The starting design is an 84-residue minibinder against a DUF4274 domain-containing protein from Acinetobacter.

Target: MQQLELLIQFVWSEYLHQASSEDLYQSVISCNWDSNNQLLDWIIQDQTVDRAVLLAVYWMSDPTFAKQYLNRDEFLAKDSWYVNTFDFIENLEEKYIRGFWYKNEIAFNPAHDQDGIDWTMTYDKSKVLRPIPEQMCIALAGKKNVSQCRFSGRSDGVMEL

Starting design: MRFVLRPPTERQRRFLERLKRRLERRARRFFGDRAEAELYEYPGMTEIILRVDGEPVLQVRFVAGEGDSFGDVRVIPAEEFRRR

Computed backbone of the complex, before any changes:
């Protein structure tokens, strides 16, 4: 089992060391969030990752979920099953706003992404107790346009042969 | 449109062949000649399966992305591997 974990880490290392901004963007918009924790853990920690990757992850993670609670203590009292998701979203937001990620090659508009989706209109504003910061709504004007390519969007989340 | 499956690009094939070889070599440090890796191409998706004594232990799955990019990457231990 420990040998297998090292081989898994090796495969991820081999991919991530050569991954372009486009590779990472495509991977995050396609990923099964429950099974690709190493990808998400890597992108949140590496300041050279393109800002469009992080902003896409933010909006796809349902960021208003965390905003339905006044603070982390209220969240834990009501919905603690998802504490890792709550913490991931809030940490990403804080780091993004403070400028932890600085590179921007890929265009991404949360209100009109490359596939025509308006992520900013996907939630019930009457349920939100804390606002989405304005900084997370600013479109990124990178020179590359990258669209989702596909096995995502299925109810089972996994393509099988 | 974006749901159309396509074969790997040349860049994708080169990376996947190199990964297969390096994964096999790395696995052989633990398992010796009992470890073998094999690459399988399907429309829009490529697998690398690592076997020890003929039994699958790890599946690496790459979905082709737009253009020359990769779209989805999964690394799956054998207990979660459900289909051939």
């Amino acid at each position: 089992m420990q040998q297998l974990e090292l081989l898994i880490q090796f495969v991820w290392s081999e991919y991530l060391h050569q991954a372009s901004s486009e590779d990472l963007y495509q991977s995050v918009i396609s990923c099964n969030w429950d099974s690709n924790n190493q990808l998400l853990d890597w992108i949140i920690q590496d300041q050279t990752v393109d800002r469009a990757v992080l902003l896409a992850v933010y909006w796809m993670s349902d960021p208003t979920f965390a905003k339905q609670y006044l603070n982390r203590d209220e969240f834990l009292a009501k919905d603690s099953w998802y504490v890792n998701t709550f913490d991931f979203i809030e940490n990403l937001e804080e780091k993004y706003i403070r400028g932890f990620w600085y590179k921007n090659e890929i265009a991404f508009n949360p209100a009109h992404d490359q596939d025509g989706i308006d992520w900013t209109m996907t939630y019930d504003k009457s349920k939100v107790l804390r606002p989405i910061p304005e900084q997370m709504c600013i479109a990124l004007a990178g020179k590359k346009n990258v669209s989702q390519c596909r096995f995502s969007g299925r109810s089972d989340g996994v393509m099988e042969l | 449109m974006r749901f159309v499956l396509r074969p790997p690009t040349e860049r994708q094939r080169r990376f996947l062949e190199r990964l297969k070889r390096r994964l096999e070599r790395r696995a052989r440090r633990f398992f010796g000649d009992r470890a073998e890796a094999e690459l399988y191409e399907y429309p829009g998706m490529t697998e690398i399966i690592l076997r020890v004594d003929g039994e699958p232990v790890l599946q690496v799955r790459f979905v082709a992305g737009e253009g020359d990019s990769f779209g989805d990457v999964r690394v799956i231990p054998a207990e979660e591997f459900r289909r051939r």

Binder residues are given by position here, while names such as V11 always belong to the target. The binder's first helix lies along target L7, F10, V11 and E14. Its third and fourth strands cover I8, W12 and Y15, and its N-terminal loop reaches R150 and F151.

All structures and outcomes are computed, with nothing measured in a lab. Each mutant is made from the working design, the best so far, and its edits are dropped unless it is predicted to bind better.

## Mutant 1

The edits are F to W at position 3, which touched target R150, and L to Y at position 19, which touched V11 and E14. The predicted hold on the target is much weaker. The tryptophan moves to M159, the tyrosine adds Y15 and a hydrogen bond to V11's backbone, and the binder shifts. Helix positions 15 and 23 lose contacts, suggesting that the ring crowds this face.

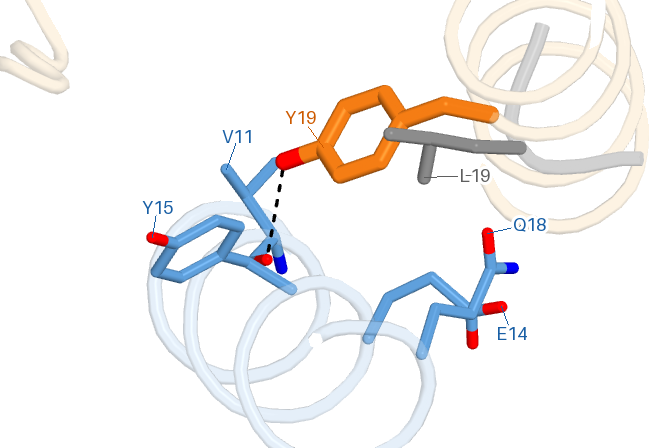
L to Y at position 19 near target V11, E14, Y15 and Q18, with the old side chain gray, the new one orange and target residues blue. Here and below, any dashes link polar atoms that lie close in one sampled model; a bond that most other predictions lack is treated as absent in the text.

## Mutant 2

G to I at position 44, which grazed target F151, comes with V to M at position 75, which sat against I8, V11 and W12. The verdict is reduced predicted binding. Methionine keeps valine's partners, isoleucine only brushes L161, and position 62 loses Y15. These contacts do not single out a cause.

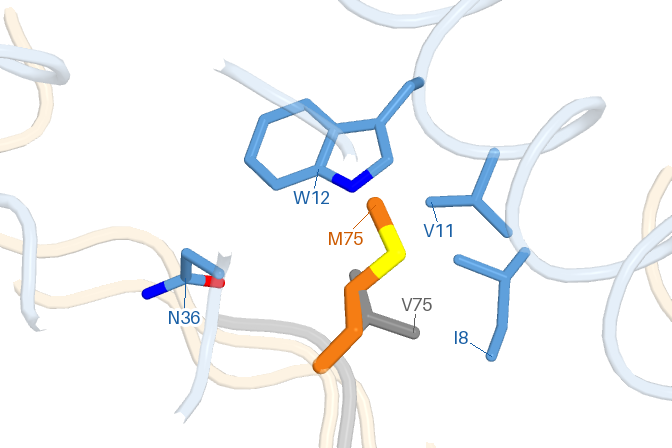
V to M at position 75, with target I8, V11, W12 and N36.

## Mutant 3

This mutant has R to Q at position 2, L to V at position 50 and S to N at position 69. The arginine had no lasting contact, the leucine grazed target L7, and the serine grazed E22, D23 and Q26. In predicted binding, the advantage goes to the working design. Asparagine hydrogen-bonds to S20, but the binder moves, position 50 leaves L7 and position 19 leaves V11. The polar gain may not repay the lost hydrophobic packing.

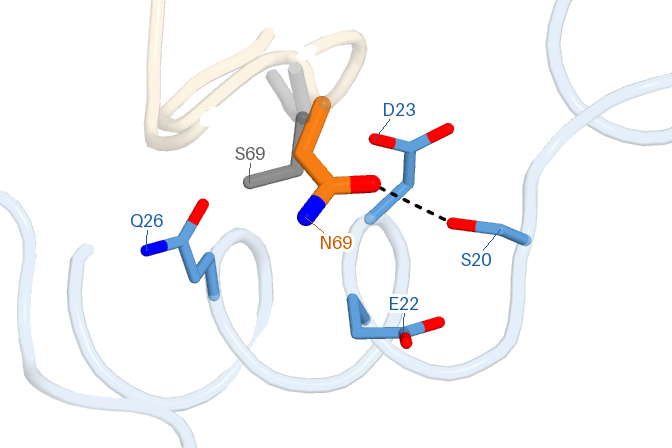
S to N at position 69, with target S20, E22, D23 and Q26.

## Mutant 4

The edits are A to M at position 64, which skimmed target C149, and D to S at position 72, which rested on S30. Together they neither help nor hurt predicted binding. Methionine still only skims C149 and serine loosens on S30, so neither side chain seems important in this arrangement.

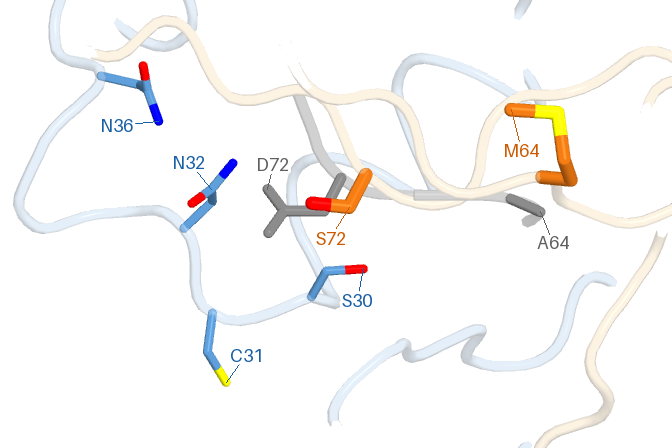
D to S at position 72 and A to M at position 64, with target S30, C31, N32 and N36.

## Mutant 5

F to Y at position 30, which covered target Q3, L6 and L7, joins V to S at position 75, which met I8, V11 and W12. The pair leaves the modelled interaction about the same. Tyrosine gives up L6 and serine retains only I8. The binder shifts, and new contacts from positions 31, 57 and 70 may compensate.

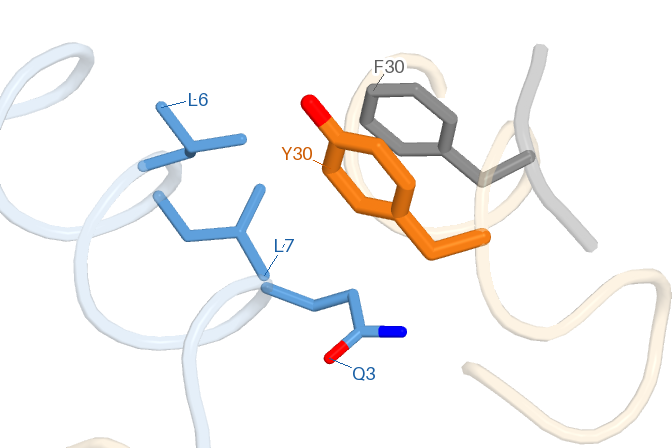
F to Y at position 30, with target Q3, L6 and L7.

## Mutant 6

The edits are L to F at position 58, which touched target L4 and I8, and F to N at position 70, which lay on Y15 and bonded to D23 through its backbone. The predicted hold is weaker. The binder moves, the new ring meets L7, I8 and V11, and asparagine hydrogen-bonds to D23 and Q18's backbone. Positions 62 and 70 both lose Y15, and uncovering that aromatic ring is a plausible cost.

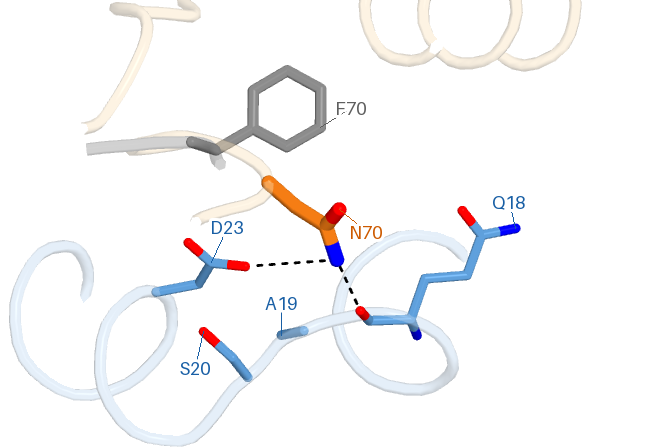
F to N at position 70, with target Q18, A19, S20 and D23, and the old binder laid onto the new pose.

## Mutant 7

R to F at position 18, which had no stable contact, accompanies L to I at position 19, which touched target V11 and E14. The computed verdict is reduced binding. Phenylalanine reaches Q18, but isoleucine loses V11 and position 15 loses E14. A side chain branching so near the backbone may fit less well than leucine.

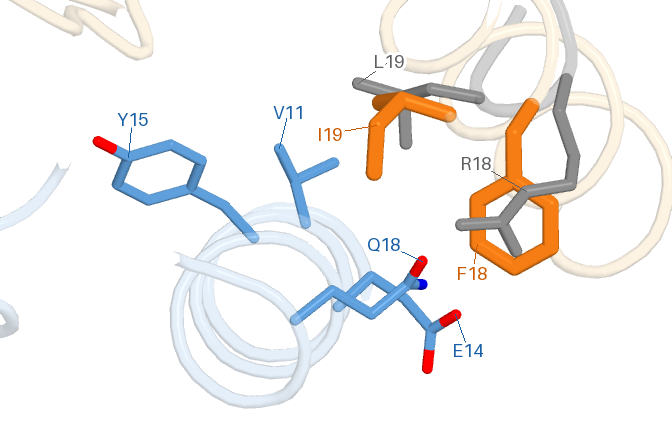
L to I at position 19 and R to F at position 18, with target V11, E14, Y15 and Q18.

## Mutant 8

The edits are R to K at position 2, previously clear of the target, and F to Y at position 30, previously against Q3, L6 and L7. Predicted binding is a tie with the working design. Lysine finds F151, and tyrosine keeps phenylalanine's partners. As in mutant 5, the added hydroxyl seems tolerated, probably because the ring does the packing.

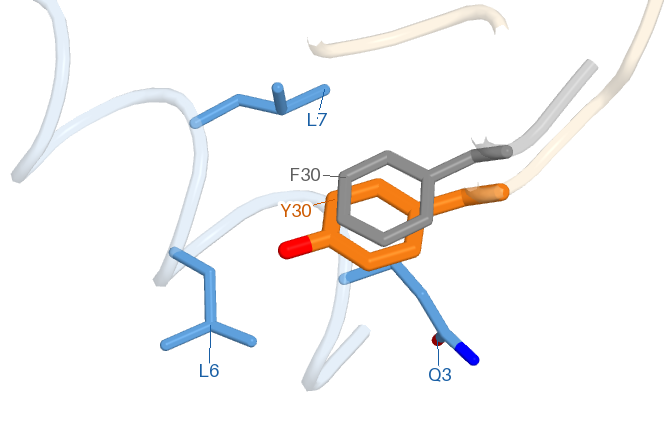
F to Y at position 30, with target Q3, L6 and L7.

## Mutant 9

L to M at position 19, which touched target V11 and E14, comes with V to I at position 57, which grazed L4. These edits hurt predicted binding. Methionine adds Y15, and isoleucine still only grazes L4. Position 15 loses E14, as with tyrosine and isoleucine at 19. Leucine may best preserve the neighboring packing, though it is never replaced alone.

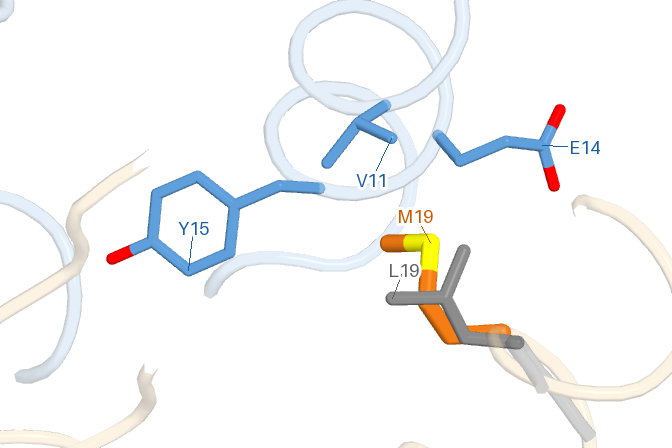
L to M at position 19, with target V11, E14 and Y15.

## Mutant 10

This mutant has F to W at position 3, E to Y at position 47 and L to M at position 58. The phenylalanine touched target R150, the glutamate nothing consistently, and the leucine L4 and I8. The modelled interaction is essentially unaltered. Tryptophan spreads over C149, R150 and F151, tyrosine brushes G157, and methionine adds L7. Tryptophan's acceptance here points toward position 19 as the trouble in mutant 1.

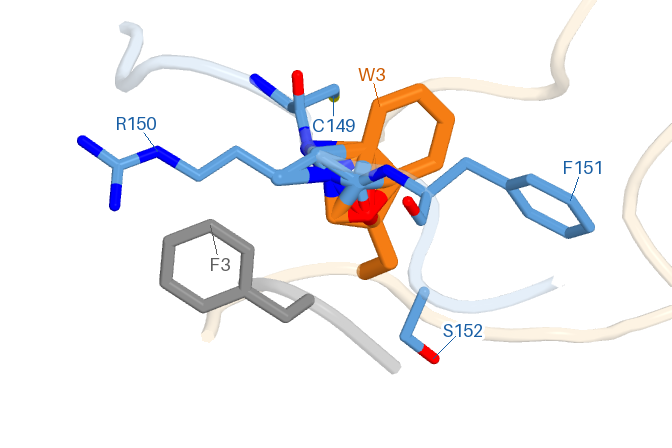
F to W at position 3, with target C149, R150, F151 and S152.

## Mutant 11

The edits are R to N at position 2, which had no regular partner, and F to Y at position 31, which grazed target Q3 and L7. The predicted hold is about unchanged. The binder shifts and position 45 gains V158, but asparagine stays free and tyrosine makes only glancing contact. Both positions look peripheral.

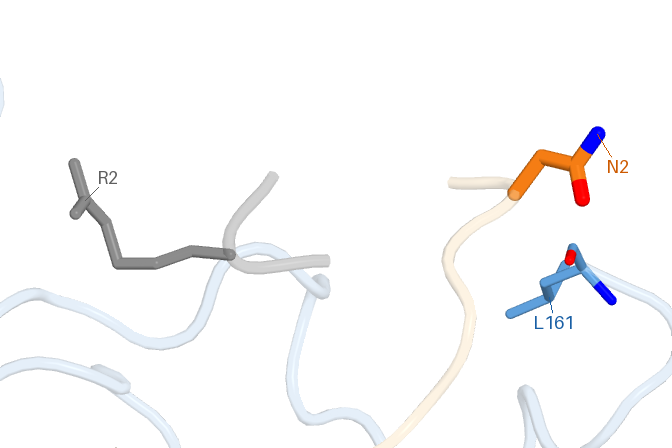
R to N at position 2, with target L161 and the old binder laid onto the new pose.

## Mutant 12

F to L at position 3, which touched target R150, pairs with L to A at position 58, which touched L4 and I8. The verdict is similar predicted binding. With the binder shifted, leucine meets C149, R150 and F151 and bonds to R150 backbone to backbone, while alanine loses contact. Either position 58 contributes little or the loop makes up for it.

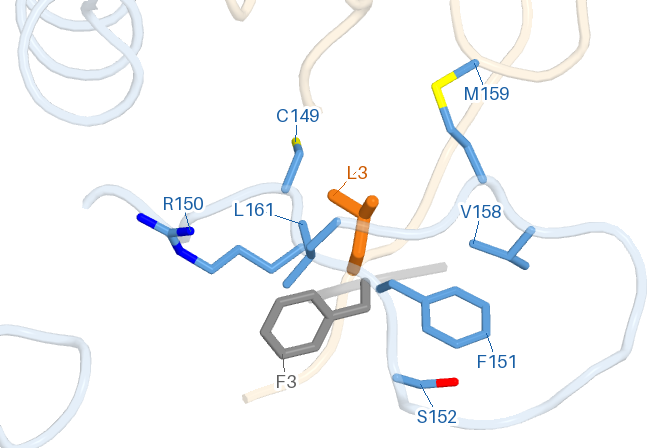
F to L at position 3, with target C149, R150, F151 and nearby residues.

## Mutant 13

The edits are G to F at position 71, whose backbone bonded to target S30, and V to R at position 75, which met I8, V11 and W12. In predicted binding, the advantage goes to the mutant, which becomes the working design.

The binder resettles. Phenylalanine lies against V11, W12 and Y15, and its backbone bonds to S27, while positions 62 and 70 let go of Y15. Arginine touches L4 and bonds to M1's backbone. Covering a hydrophobic patch from a position that had no side chain probably helps, although the two edits cannot be separated.

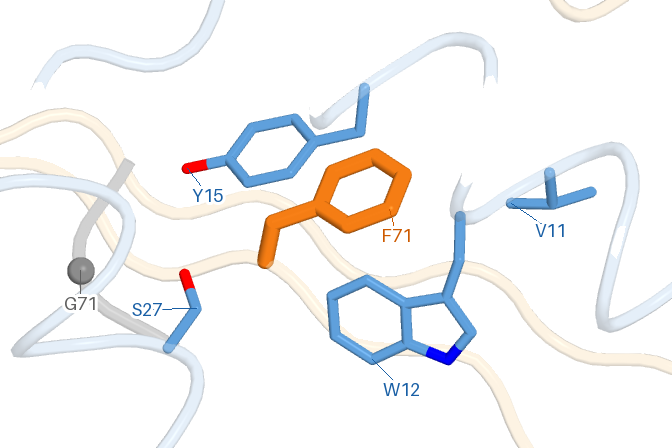
G to F at position 71, with target V11, W12, Y15 and S27, and the old binder laid onto the new pose.

## Mutant 14

This mutant has R to E at position 22, P to L at position 43 and D to E at position 68. The arginine touched target F10 and formed a salt bridge with E14, and the proline grazed L161. The aspartate touched E22 and hydrogen-bonded to Q26 and S147. The edits help predicted binding, and all three join the working design.

Position 22 keeps F10 without the salt bridge, and leucine makes no lasting contact. The longer acid at 68 lies along E22, Q26 and V146, still bonding to Q26. Position 62 regains Y15, and position 72 bonds to N32 and N36. Better seating of the strands may explain the gain.

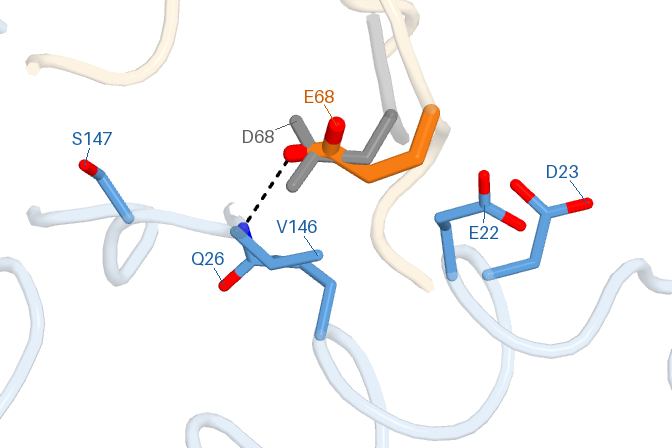
D to E at position 68, with target E22, D23, Q26, V146 and S147.

## Mutant 15

The edits are F to L at position 71, which covered target V11, W12 and Y15, and V to I at position 73, which touched I8, V11 and W12. Their backbones bonded to S27 and N36, respectively. The pair strengthens the predicted interaction and enters the working design.

Leucine keeps W12 and Y15, isoleucine keeps valine's partners, and both backbone bonds survive. Positions 1 and 3 gain backbone bonds to Q148. Trimming one side chain while enlarging its neighbor may fit the patch more evenly.

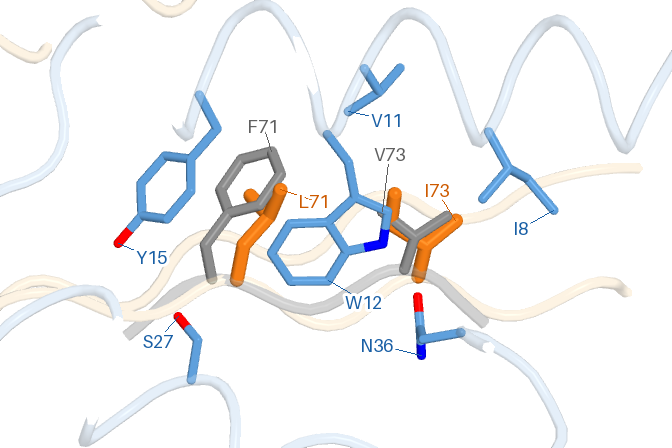
V to I at position 73 and F to L at position 71, with target I8, V11, W12, Y15, S27 and N36.

## Mutant 16

V to L at position 57, which touched target L4, comes with R to F at position 61, which grazed D156 and V158. The predicted hold is much the same. Leucine stays on L4 and phenylalanine reaches M159. Position 58 regains L4 while position 31 loses Q3, which looks like an even trade.

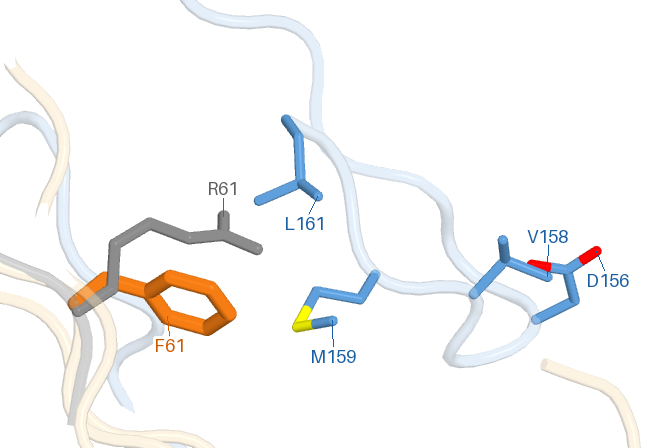
R to F at position 61, with target D156, V158, M159 and L161.

## Mutant 17

The edits are L to I at position 5, which grazed target F151, and I to R at position 73, which met I8, V11 and W12. The verdict is reduced predicted binding. The new isoleucine engages C149 and F151, but arginine abandons V11 and W12 for S35, and position 75 loses I8 and its salt bridge with E5. A charged side chain likely suits this hydrophobic patch poorly.

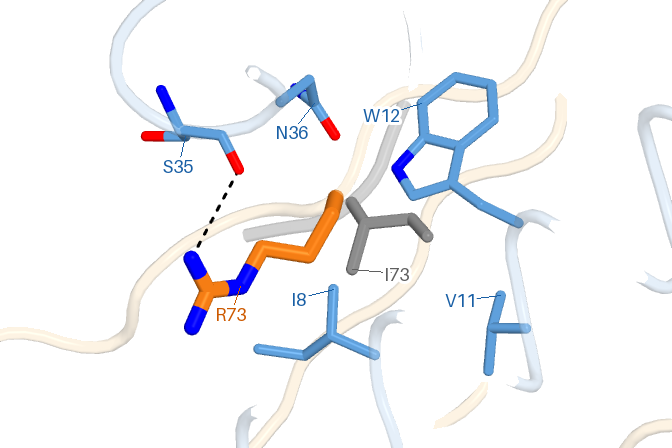
I to R at position 73, with target I8, V11, W12, S35 and N36.

## Mutant 18

R to L at position 61, which grazed target D156 and V158, accompanies R to E at position 75, which touched I8 and formed a salt bridge with E5. Predicted binding ties with the working design. Leucine has no lasting contact, and glutamate rests on L4. The salt bridge appears dispensable, even with the charge reversed.

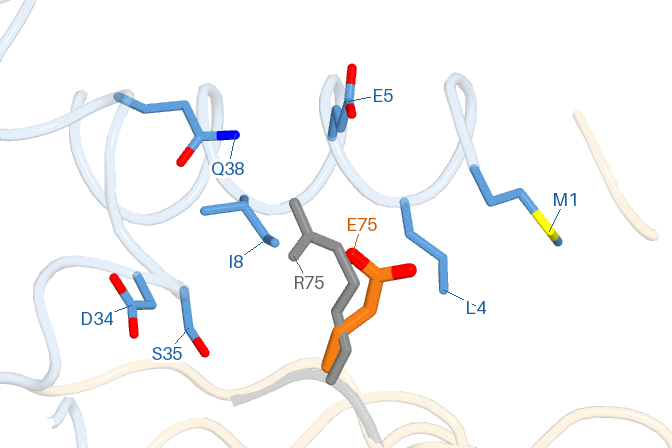
R to E at position 75, with target L4, E5, I8 and nearby residues.

## The resulting design

The best design is mutant 15, predicted to bind far better than the start and with a confidently modelled interface. It carries E at position 22, L at 43, E at 68, L at 71, I at 73 and R at 75.

Final design: MRFVLRPPTERQRRFLERLKRELERRARRFFGDRAEAELYEYLGMTEIILRVDGEPVLQVRFVAGEGESFLDIRRIPAEEFRRR

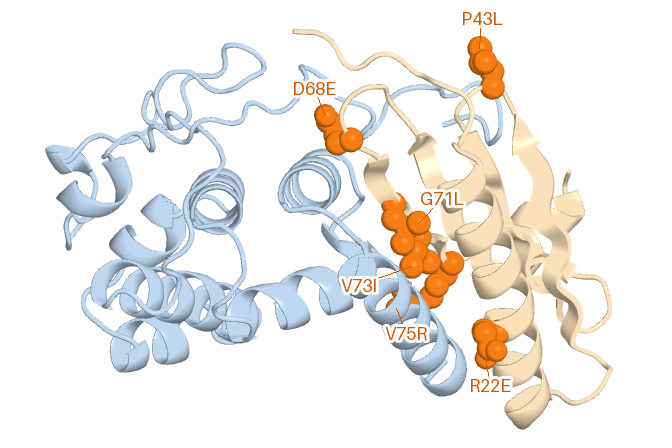
The whole final complex, with the target pale blue, the binder pale orange and side chains that differ from the start as orange spheres.

The predictions favor hydrophobic cover over target I8, V11, W12 and Y15. Leucine at binder position 71 and isoleucine at 73 supply it, helped by valine at 60 and phenylalanine at 62, while their backbones bond to S27 and N36. On the helix, the favored design keeps phenylalanine at 15, leucine at 19 and 23, and an aromatic ring at 30. Glutamate at 68 offers hydrogen bonds to Q26 and S147, and the N-terminal loop pairs with Q148's backbone.

Positions 3, 58, 61 and 75 accept varied side chains, and the salt bridges to E5 and E14 seem optional. Since edits always come in groups, the cautions are inferences: the predictions argue against replacing leucine at 19, putting arginine at 73, or trading cover of V11 and Y15 for polar contacts at the rim.